# Refining a nanobody against a Gregarina C2 domain-containing protein

The target is a C2 domain-containing protein from Gregarina niphandrodes: MQLSVTIHSAAGFQKHTGLVDKTDIYVELQCGAQSWRTSVAKDAGSHGSFEETWTFEADPGLSEILIKACDAKHLQSDELLAQGKIHFDQRPGFFYTGEVALQDDKHGREPCIRMTIQCS

The starting nanobody is: QVQLQESGGGLVQPGGSLTLSCAASGYTSGNSDMGWFRQAPGKENEGVAAIWSSDGYTTYADSVKGRFTISRDNAKDTVYLRMNSLKPEDTAIYYCASTPYDGGSGPIQKYWGQGTQVTVSS

Backbone model:
């Protein structure tokens, strides 16, 4: 079925390592063998705004999207900030909009992604 | 697909200057991070300088701050590294790299050039 997934915003990514550093956040999604990413939200700090939509044909039987929030680094590898999953039903008219809590793998912050999922 | 071509390396005396160039082809404009990395013999690859295409934000390794300047000609998709006050410890192969952060299908990928040798010796 065709899925439309919109990433509205990301919040709760206050990264503090004792440096005056700007966090450049992007979001990766994976559904089965397919993946997608937003553009980078420059200087996002604790909040990033995106309003970017991924539309694709989901393979039959899939019901889960993996979510990763990443920090775009300049002089080293990008850093995973938080990750999570969201469930959806592959049925016509499925609709979800809301916040998805992510697991922060550093300091127990409460990051989240505001997103919308539509099946058609 | 992004392709990167470095030039400008060579042999220089300590205290001298060189300018490296990296010409990019393919889709690298807009929301991308371009920069220079170097690898000295027996050492790991280290980031040297980077520039963000959309707003020109620059970052430098501490070891080169004040001596190296990165710049970009957005019209030609070319990034430059001006290296002044060169020291023997700057001897390395310098690689251009590009990470296009424009949204889209597939994973984020970093692209690398072939490298250009910089040798600083008496």
């Amino acid at each position: 079925m065709q899925l439309s997934v919109t990433i509205h915003s990301a919040a709760g990514f206050q990264k503090h390592t004792g440096l005056v550093d700007k966090t450049d956040i992007y979001v990766e999604l994976q559904c089965g063998a397919q993946s997608w990413r937003t553009s980078v939200a420059k200087d996002a700090g604790s909040h990033g705004s995106f309003e970017e939509t991924w539309t694709f044909e989901a393979d039959p039987g899939l019901s889960e999207i993996l979510i990763k929030a990443c920090d775009a680094k300049h002089l080293q590898s990008d850093e995973l900030l938080a990750q999570g999953k969201i469930h959806f039903d592959q049925r016509p008219g499925f609709f979800y909009t809301g916040e998805v809590a992510l697991q922060d793998d550093k300091h127990g912050r409460e990051p989240c992604i505001r997103m919308t999922i539509q099946c058609s | 697909q992004v392709q990167l071509q470095e030039s400008g390396g060579g042999l220089v005396q300590p205290g001298g200057s060189l300018t490296l160039s990296c010409a990019a082809s393919g889709y690298t404009s807009g929301n991308s991070d371009m920069g220079w990395f170097r690898q000295a013999p027996g050492k790991e690859n280290e980031g040297v300088a980077a520039i963000w295409s959309s707003d020109g934000y620059t970052t430098y390794a501490d070891s080169v701050k004040g001596r190296f300047t990165i710049s970009r000609d957005n019209a030609k998709d070319t990034v430059y590294l001006r290296m002044n006050s060169l020291k023997p410890e700057d001897t390395a192969i310098y690689y251009c790299a590009s990470t296009p952060y424009d949204g889209g299908s597939g994973p984020i990928q970093k692209y690398w050039g072939q490298g250009t040798q910089v040798t600083v010796s008496s």

The site has two neighbouring parts. The binder's CDR3 lies along a strand surface carrying target Y26 and R37 and the loop that follows through V40. A second target loop presents H74 and L75 to CDR1, CDR2 and the framework, with D78 nearby.

Numbering runs sequentially along each chain and follows no antibody scheme. Every structure, gain and loss described here is a computational estimate, with nothing measured.

## CDR3 and the strand surface

The first design makes I108R, replacing an isoleucine that rests on target Y26 and R37. The predicted effect on binding, judged against the starting nanobody, is a large reduction. No reliable pose emerges. In this setting, trading a hydrophobic contact for a positive charge near R37 may be costly.

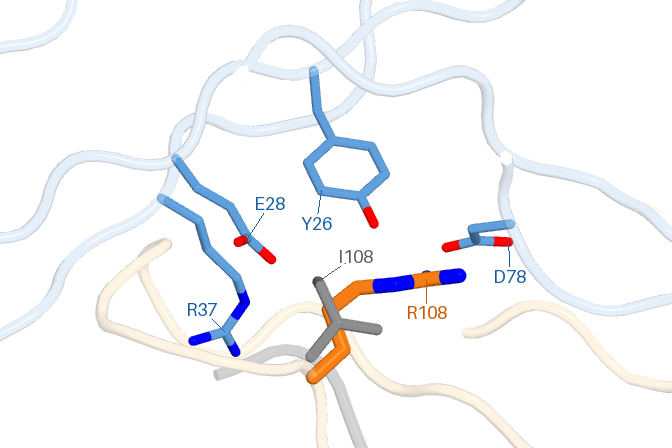
I108R overlaid on the earlier pose, with the old side chain gray, the new one orange, and target Y26, E28, R37 and D78 blue. The close-ups each come from a single predicted structure, whose polar contacts are dashed; some don't hold up in repeat predictions, and the text doesn't count them.

Next come D55E and D102Y. Binder D55 only grazes target K42, while the D102 backbone hydrogen-bonds to target R37. The model suggests that the pair severely hinders recognition. It cannot place the binder convincingly, and neither substitution can be singled out.

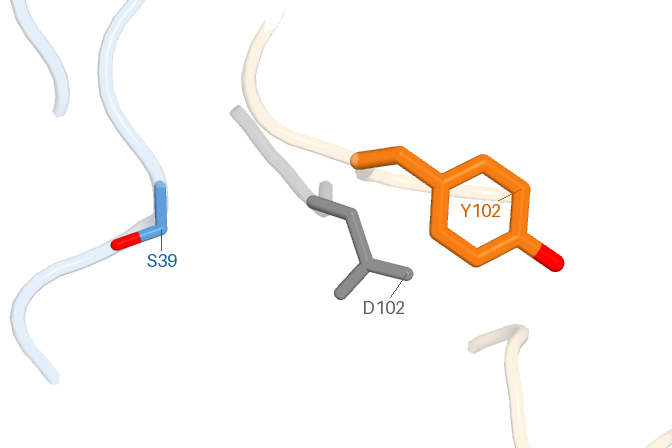
D102Y beside target S39.

D102W and G103L alter neighbours whose backbones bond to target R37 and S39, respectively. With them, the binder is expected to rank far below the current lead. The pose is uncertain; perhaps this closely apposed stretch cannot take so much bulk.

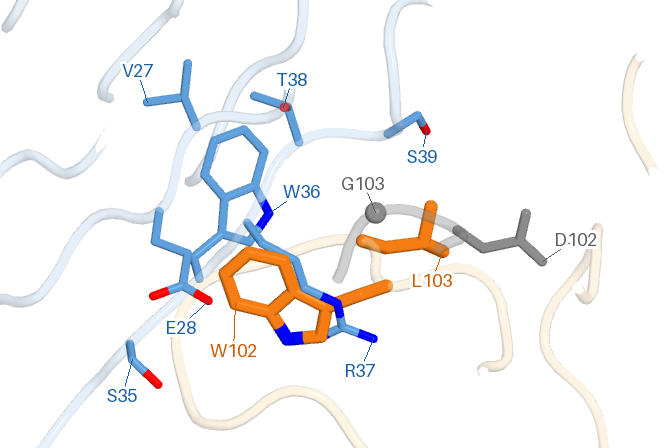
D102W and G103L overlaid on the earlier pose, near target E28 and S35 through S39.

Y101R replaces a tyrosine that lies against target Y26, V40, A72 and D78 and hydrogen-bonds to D78. The prediction is sharply impaired binding. No dependable complex forms in the model, plausibly because nothing else in this design covers the patch the ring leaves.

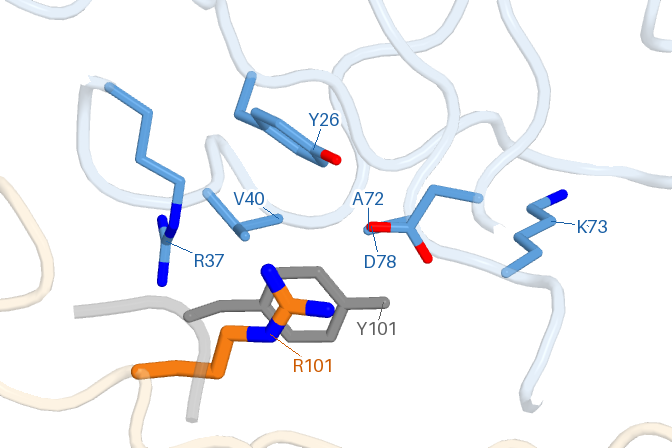
Y101R among target Y26, V40, A72 and D78.

T99M lengthens a CDR3 residue with no persistent target contact. In the model, the variant performs far worse than the current lead. It has no settled pose, and the contacts do not explain why.

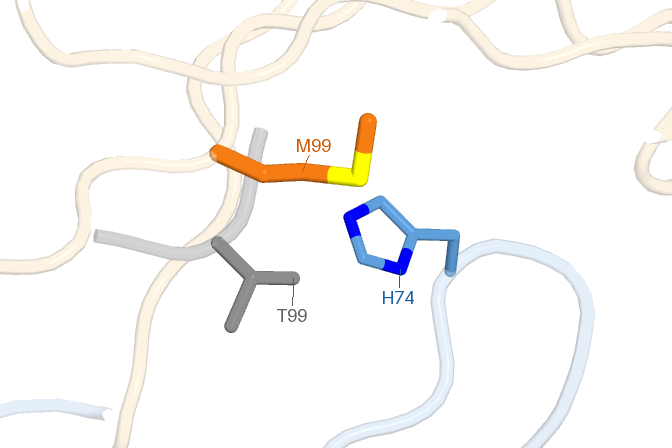
T99M beside target H74.

G103A adds a methyl group to the glycine whose backbone bonds to target S39. The computed effect on binding is a large improvement, and this design becomes the current lead. A103 now sits against target T38. The methyl probably fills a small space, and may also steady the loop, since alanine allows fewer backbone conformations than glycine.

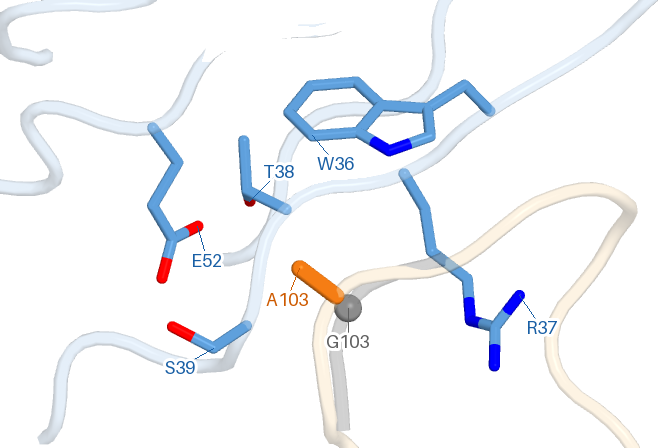
G103A with target W36 through S39 and E52.

## The flanks of CDR3

On the A103 background, the next design combines T99M, Y101R and K110R. Of the old residues, only Y101 makes lasting contacts, with target Y26, V40, A72 and D78. The model suggests that the combination greatly hinders recognition. There is no trustworthy pose, though loss of the ring is a reasonable suspect.

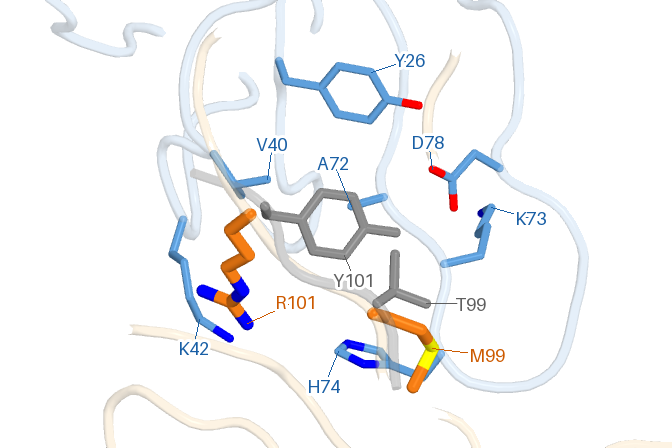
Y101R and T99M overlaid on the earlier pose, near target Y26, V40, H74 and D78.

T99M and Y101R then appear as a pair, replacing the same uninvolved threonine and well-packed tyrosine while retaining K110. The binder is predicted to rank far below the current lead. Again its placement is unresolved, so K110R is not needed for this kind of loss.

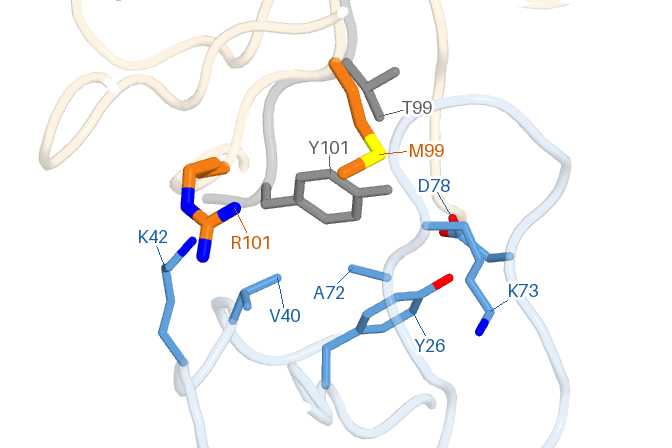
Y101R and T99M overlaid on the earlier pose, near target Y26, V40, A72 and D78.

Another combination is T99M, I108R and K110R. Here Y101 stays, and the only engaged residue replaced is I108, on target Y26 and R37. The prediction is improved binding, and all three substitutions join A103 in the current lead.

R108 lies across target Y26, V40 and A72, forms a salt bridge with D78 and bonds to the K73 backbone. M99 and R110 both touch target L75, and R110 bonds to its backbone. Binder Y101 gains a hydrogen bond to target H74, while binder F37 and A50 lose their contacts with that loop. Arginine seems suited to position 108, offering a long stem for packing and a charged tip for D78. Yet I108R and T99M each fared badly alone in the starting nanobody, so the gain apparently depends on context, possibly including A103.

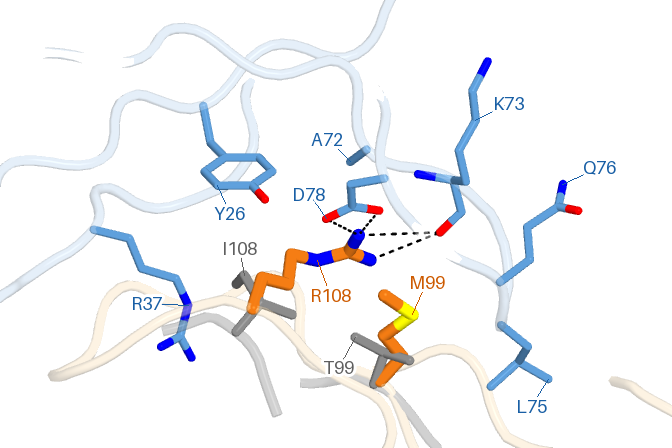
I108R and T99M with target Y26, A72, K73, L75 and D78.

## The middle of CDR3

A103G removes the methyl that now contacts target T38 and S39. In the model, this variant performs far worse than the current lead. Glycine recovers its backbone bond to S39, but the pose shifts and binder G106 loses its backbone pairing with target S35. This supports the idea that alanine holds the loop in register.

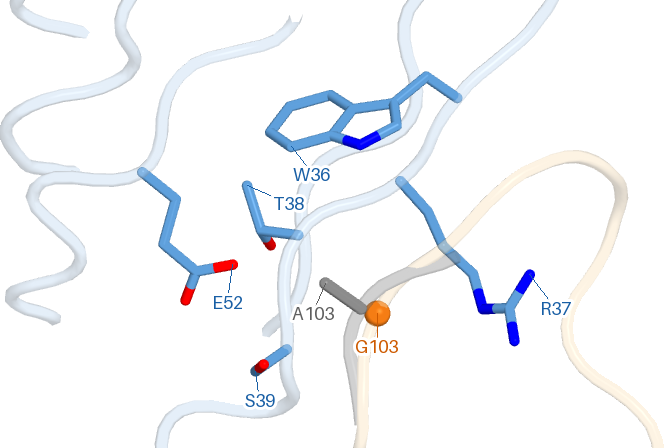
A103G with target W36 through S39 and E52.

G104Y puts a ring on a glycine that pairs, backbone to backbone, with target R37. The predicted effect on binding is a large reduction. No clear pose results. Pairing with the strand may require glycine's small size or flexibility.

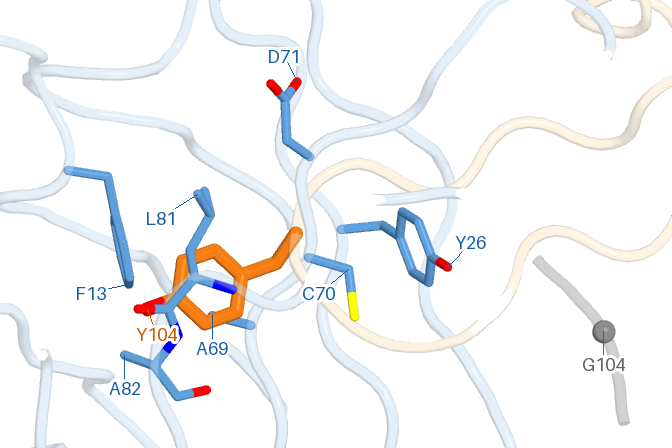
G104Y overlaid on the earlier pose, with target F13, Y26, A69 through D71, L81 and A82.

## Around target H74 and K42

G35T enlarges a CDR1 glycine that only brushes target L75. The model suggests that it hinders recognition. Threonine makes just glancing contact with H74 and L75. Although binder A50 and W52 gain contacts, D33 and M99 lose L75, and R108 loses its bond to target K73. The branched side chain may disturb its neighbours while contributing little itself.

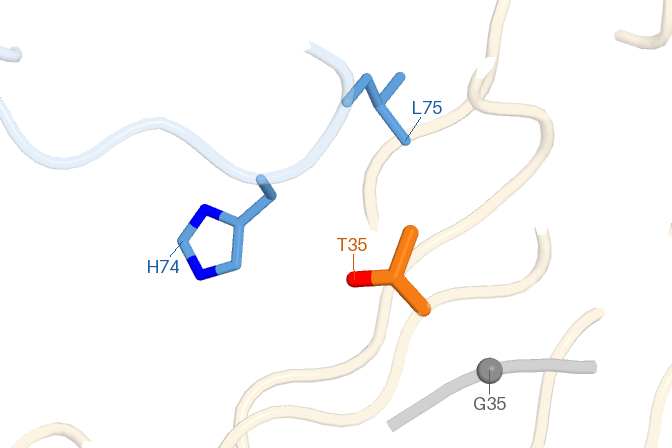
G35T beside target H74 and L75.

Y57E and Y101R come together. Binder Y57 has no stable contact by now, while Y101 packs and pairs backbones with target V40 and hydrogen-bonds to H74. The computed result is improved binding, and both substitutions enter the current lead.

E57 forms a salt bridge with target K42, though it lies near the like-charged D43. R101 keeps the V40 contacts and forms a salt bridge with target D24, which binder D33 also approaches. Why is Y101R acceptable now? Probably R108 already covers the Y26, A72 and D78 patch, freeing position 101 for another job. Its contribution cannot be separated from that of Y57E.

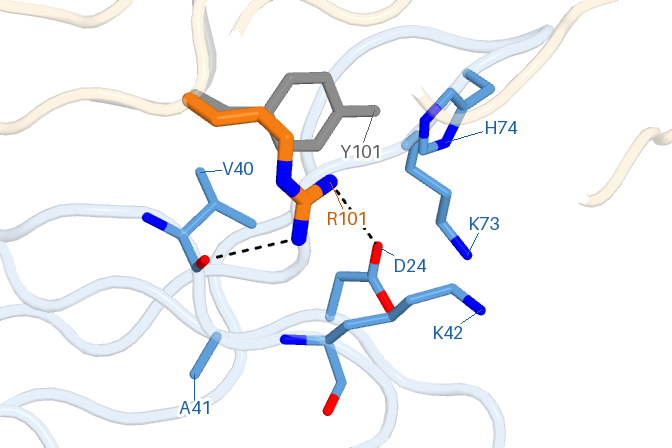
Y101R among target D24, V40, K42 and H74.

The next design carries D33S and R110K. Binder D33 packs against and hydrogen-bonds to target H74, despite the nearby D24, and R110 bonds to the backbone of target K73 and Q76. The binder is expected to rank far below the current lead. No firm pose remains. Any relief of charge repulsion seems outweighed by lost bonds, as serine is shorter and lysine lacks arginine's broad hydrogen-bonding group, but either change could be responsible.

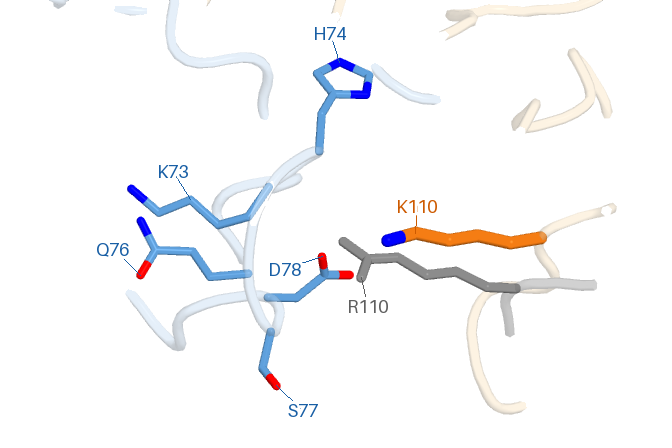
R110K with target K73, H74 and Q76 through D78.

## Small side chains in CDR3 and CDR2

A103V and G106Y enlarge two residues along the strand. A103 now touches target W36 and T38, and the G106 backbone bonds to target S35 and R37. The prediction is heavily impaired binding. Yet V103 contacts target T38, S39 and E52, and Y106 contacts E28 and S35. Position 106 keeps a bond to S35 but loses the backbone pairing and its R37 bond, which may matter more than the added packing. Neither substitution is tested alone.

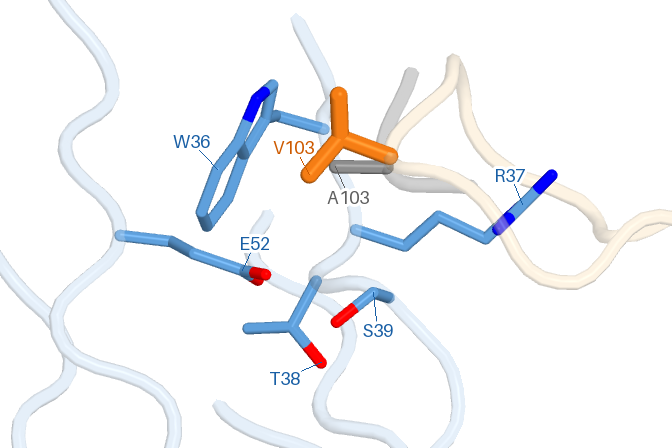
A103V with target W36 through S39 and E52.

A50G removes a CDR2 methyl that rests on target H74. In the model, the variant performs far worse than the current lead. Glycine scarcely reaches H74 or L75. The binder's I51 backbone gains a bond to H74, but D33 loses its own, and W52 loses its bond to target D24. The methyl probably helps seat the histidine.

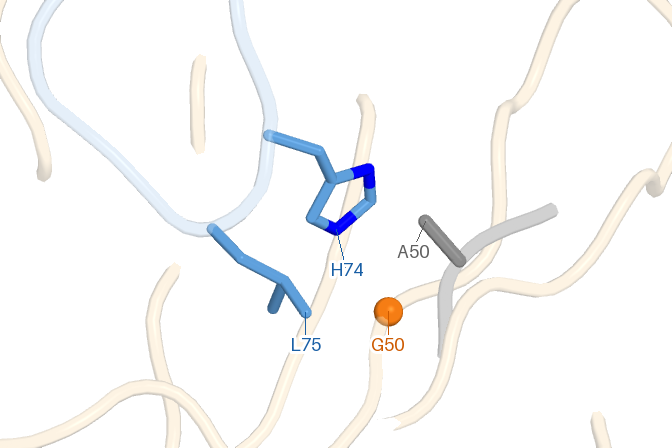
A50G beside target H74 and L75.

## What this target wants from a binder

The best design carries Y57E, T99M, Y101R, G103A, I108R and K110R, and is predicted to bind far better than the start, with a confidently modelled interface.

Its sequence is: QVQLQESGGGLVQPGGSLTLSCAASGYTSGNSDMGWFRQAPGKENEGVAAIWSSDGETTYADSVKGRFTISRDNAKDTVYLRMNSLKPEDTAIYYCASMPRDAGSGPRQRYWGQGTQVTVSS

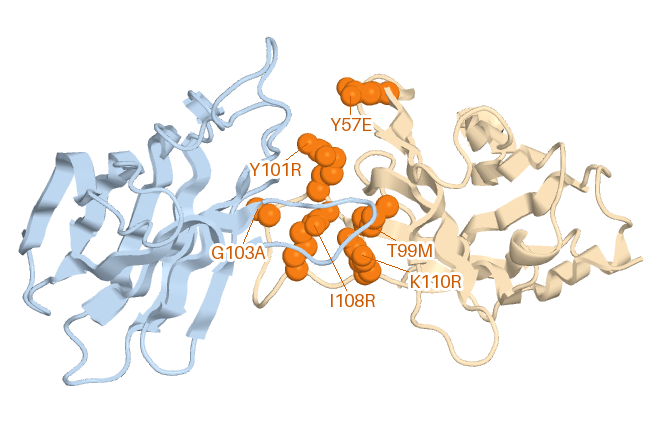
The final complex, with the target pale blue, the binder pale orange and the side chains that differ from the start as orange spheres.

Along target S35 to T38, the predictions favor a CDR3 that binds largely through its backbone, with glycine at binder positions 104 and 106 and alanine at 103. That alanine is the best-supported single choice, having been tested in both directions. Designs with bulkier substitutions in this stretch all fare poorly.

Around target H74 and L75, they favor a close fit: binder D33 for hydrogen bonding, A50 for its methyl and G35 left small, with F37, W52, T59 and M99 supplying further packing.

They also favor complementary charges, with binder R108 reaching target D78, R101 reaching D24, and D55 and E57 meeting K42, while R110 holds the target loop's backbone. The arginines at 101 and 108 are favored only in combination with other changes. The predictions argue against introducing either alone, or removing the ring at 101 before another side chain covers target Y26, A72 and D78.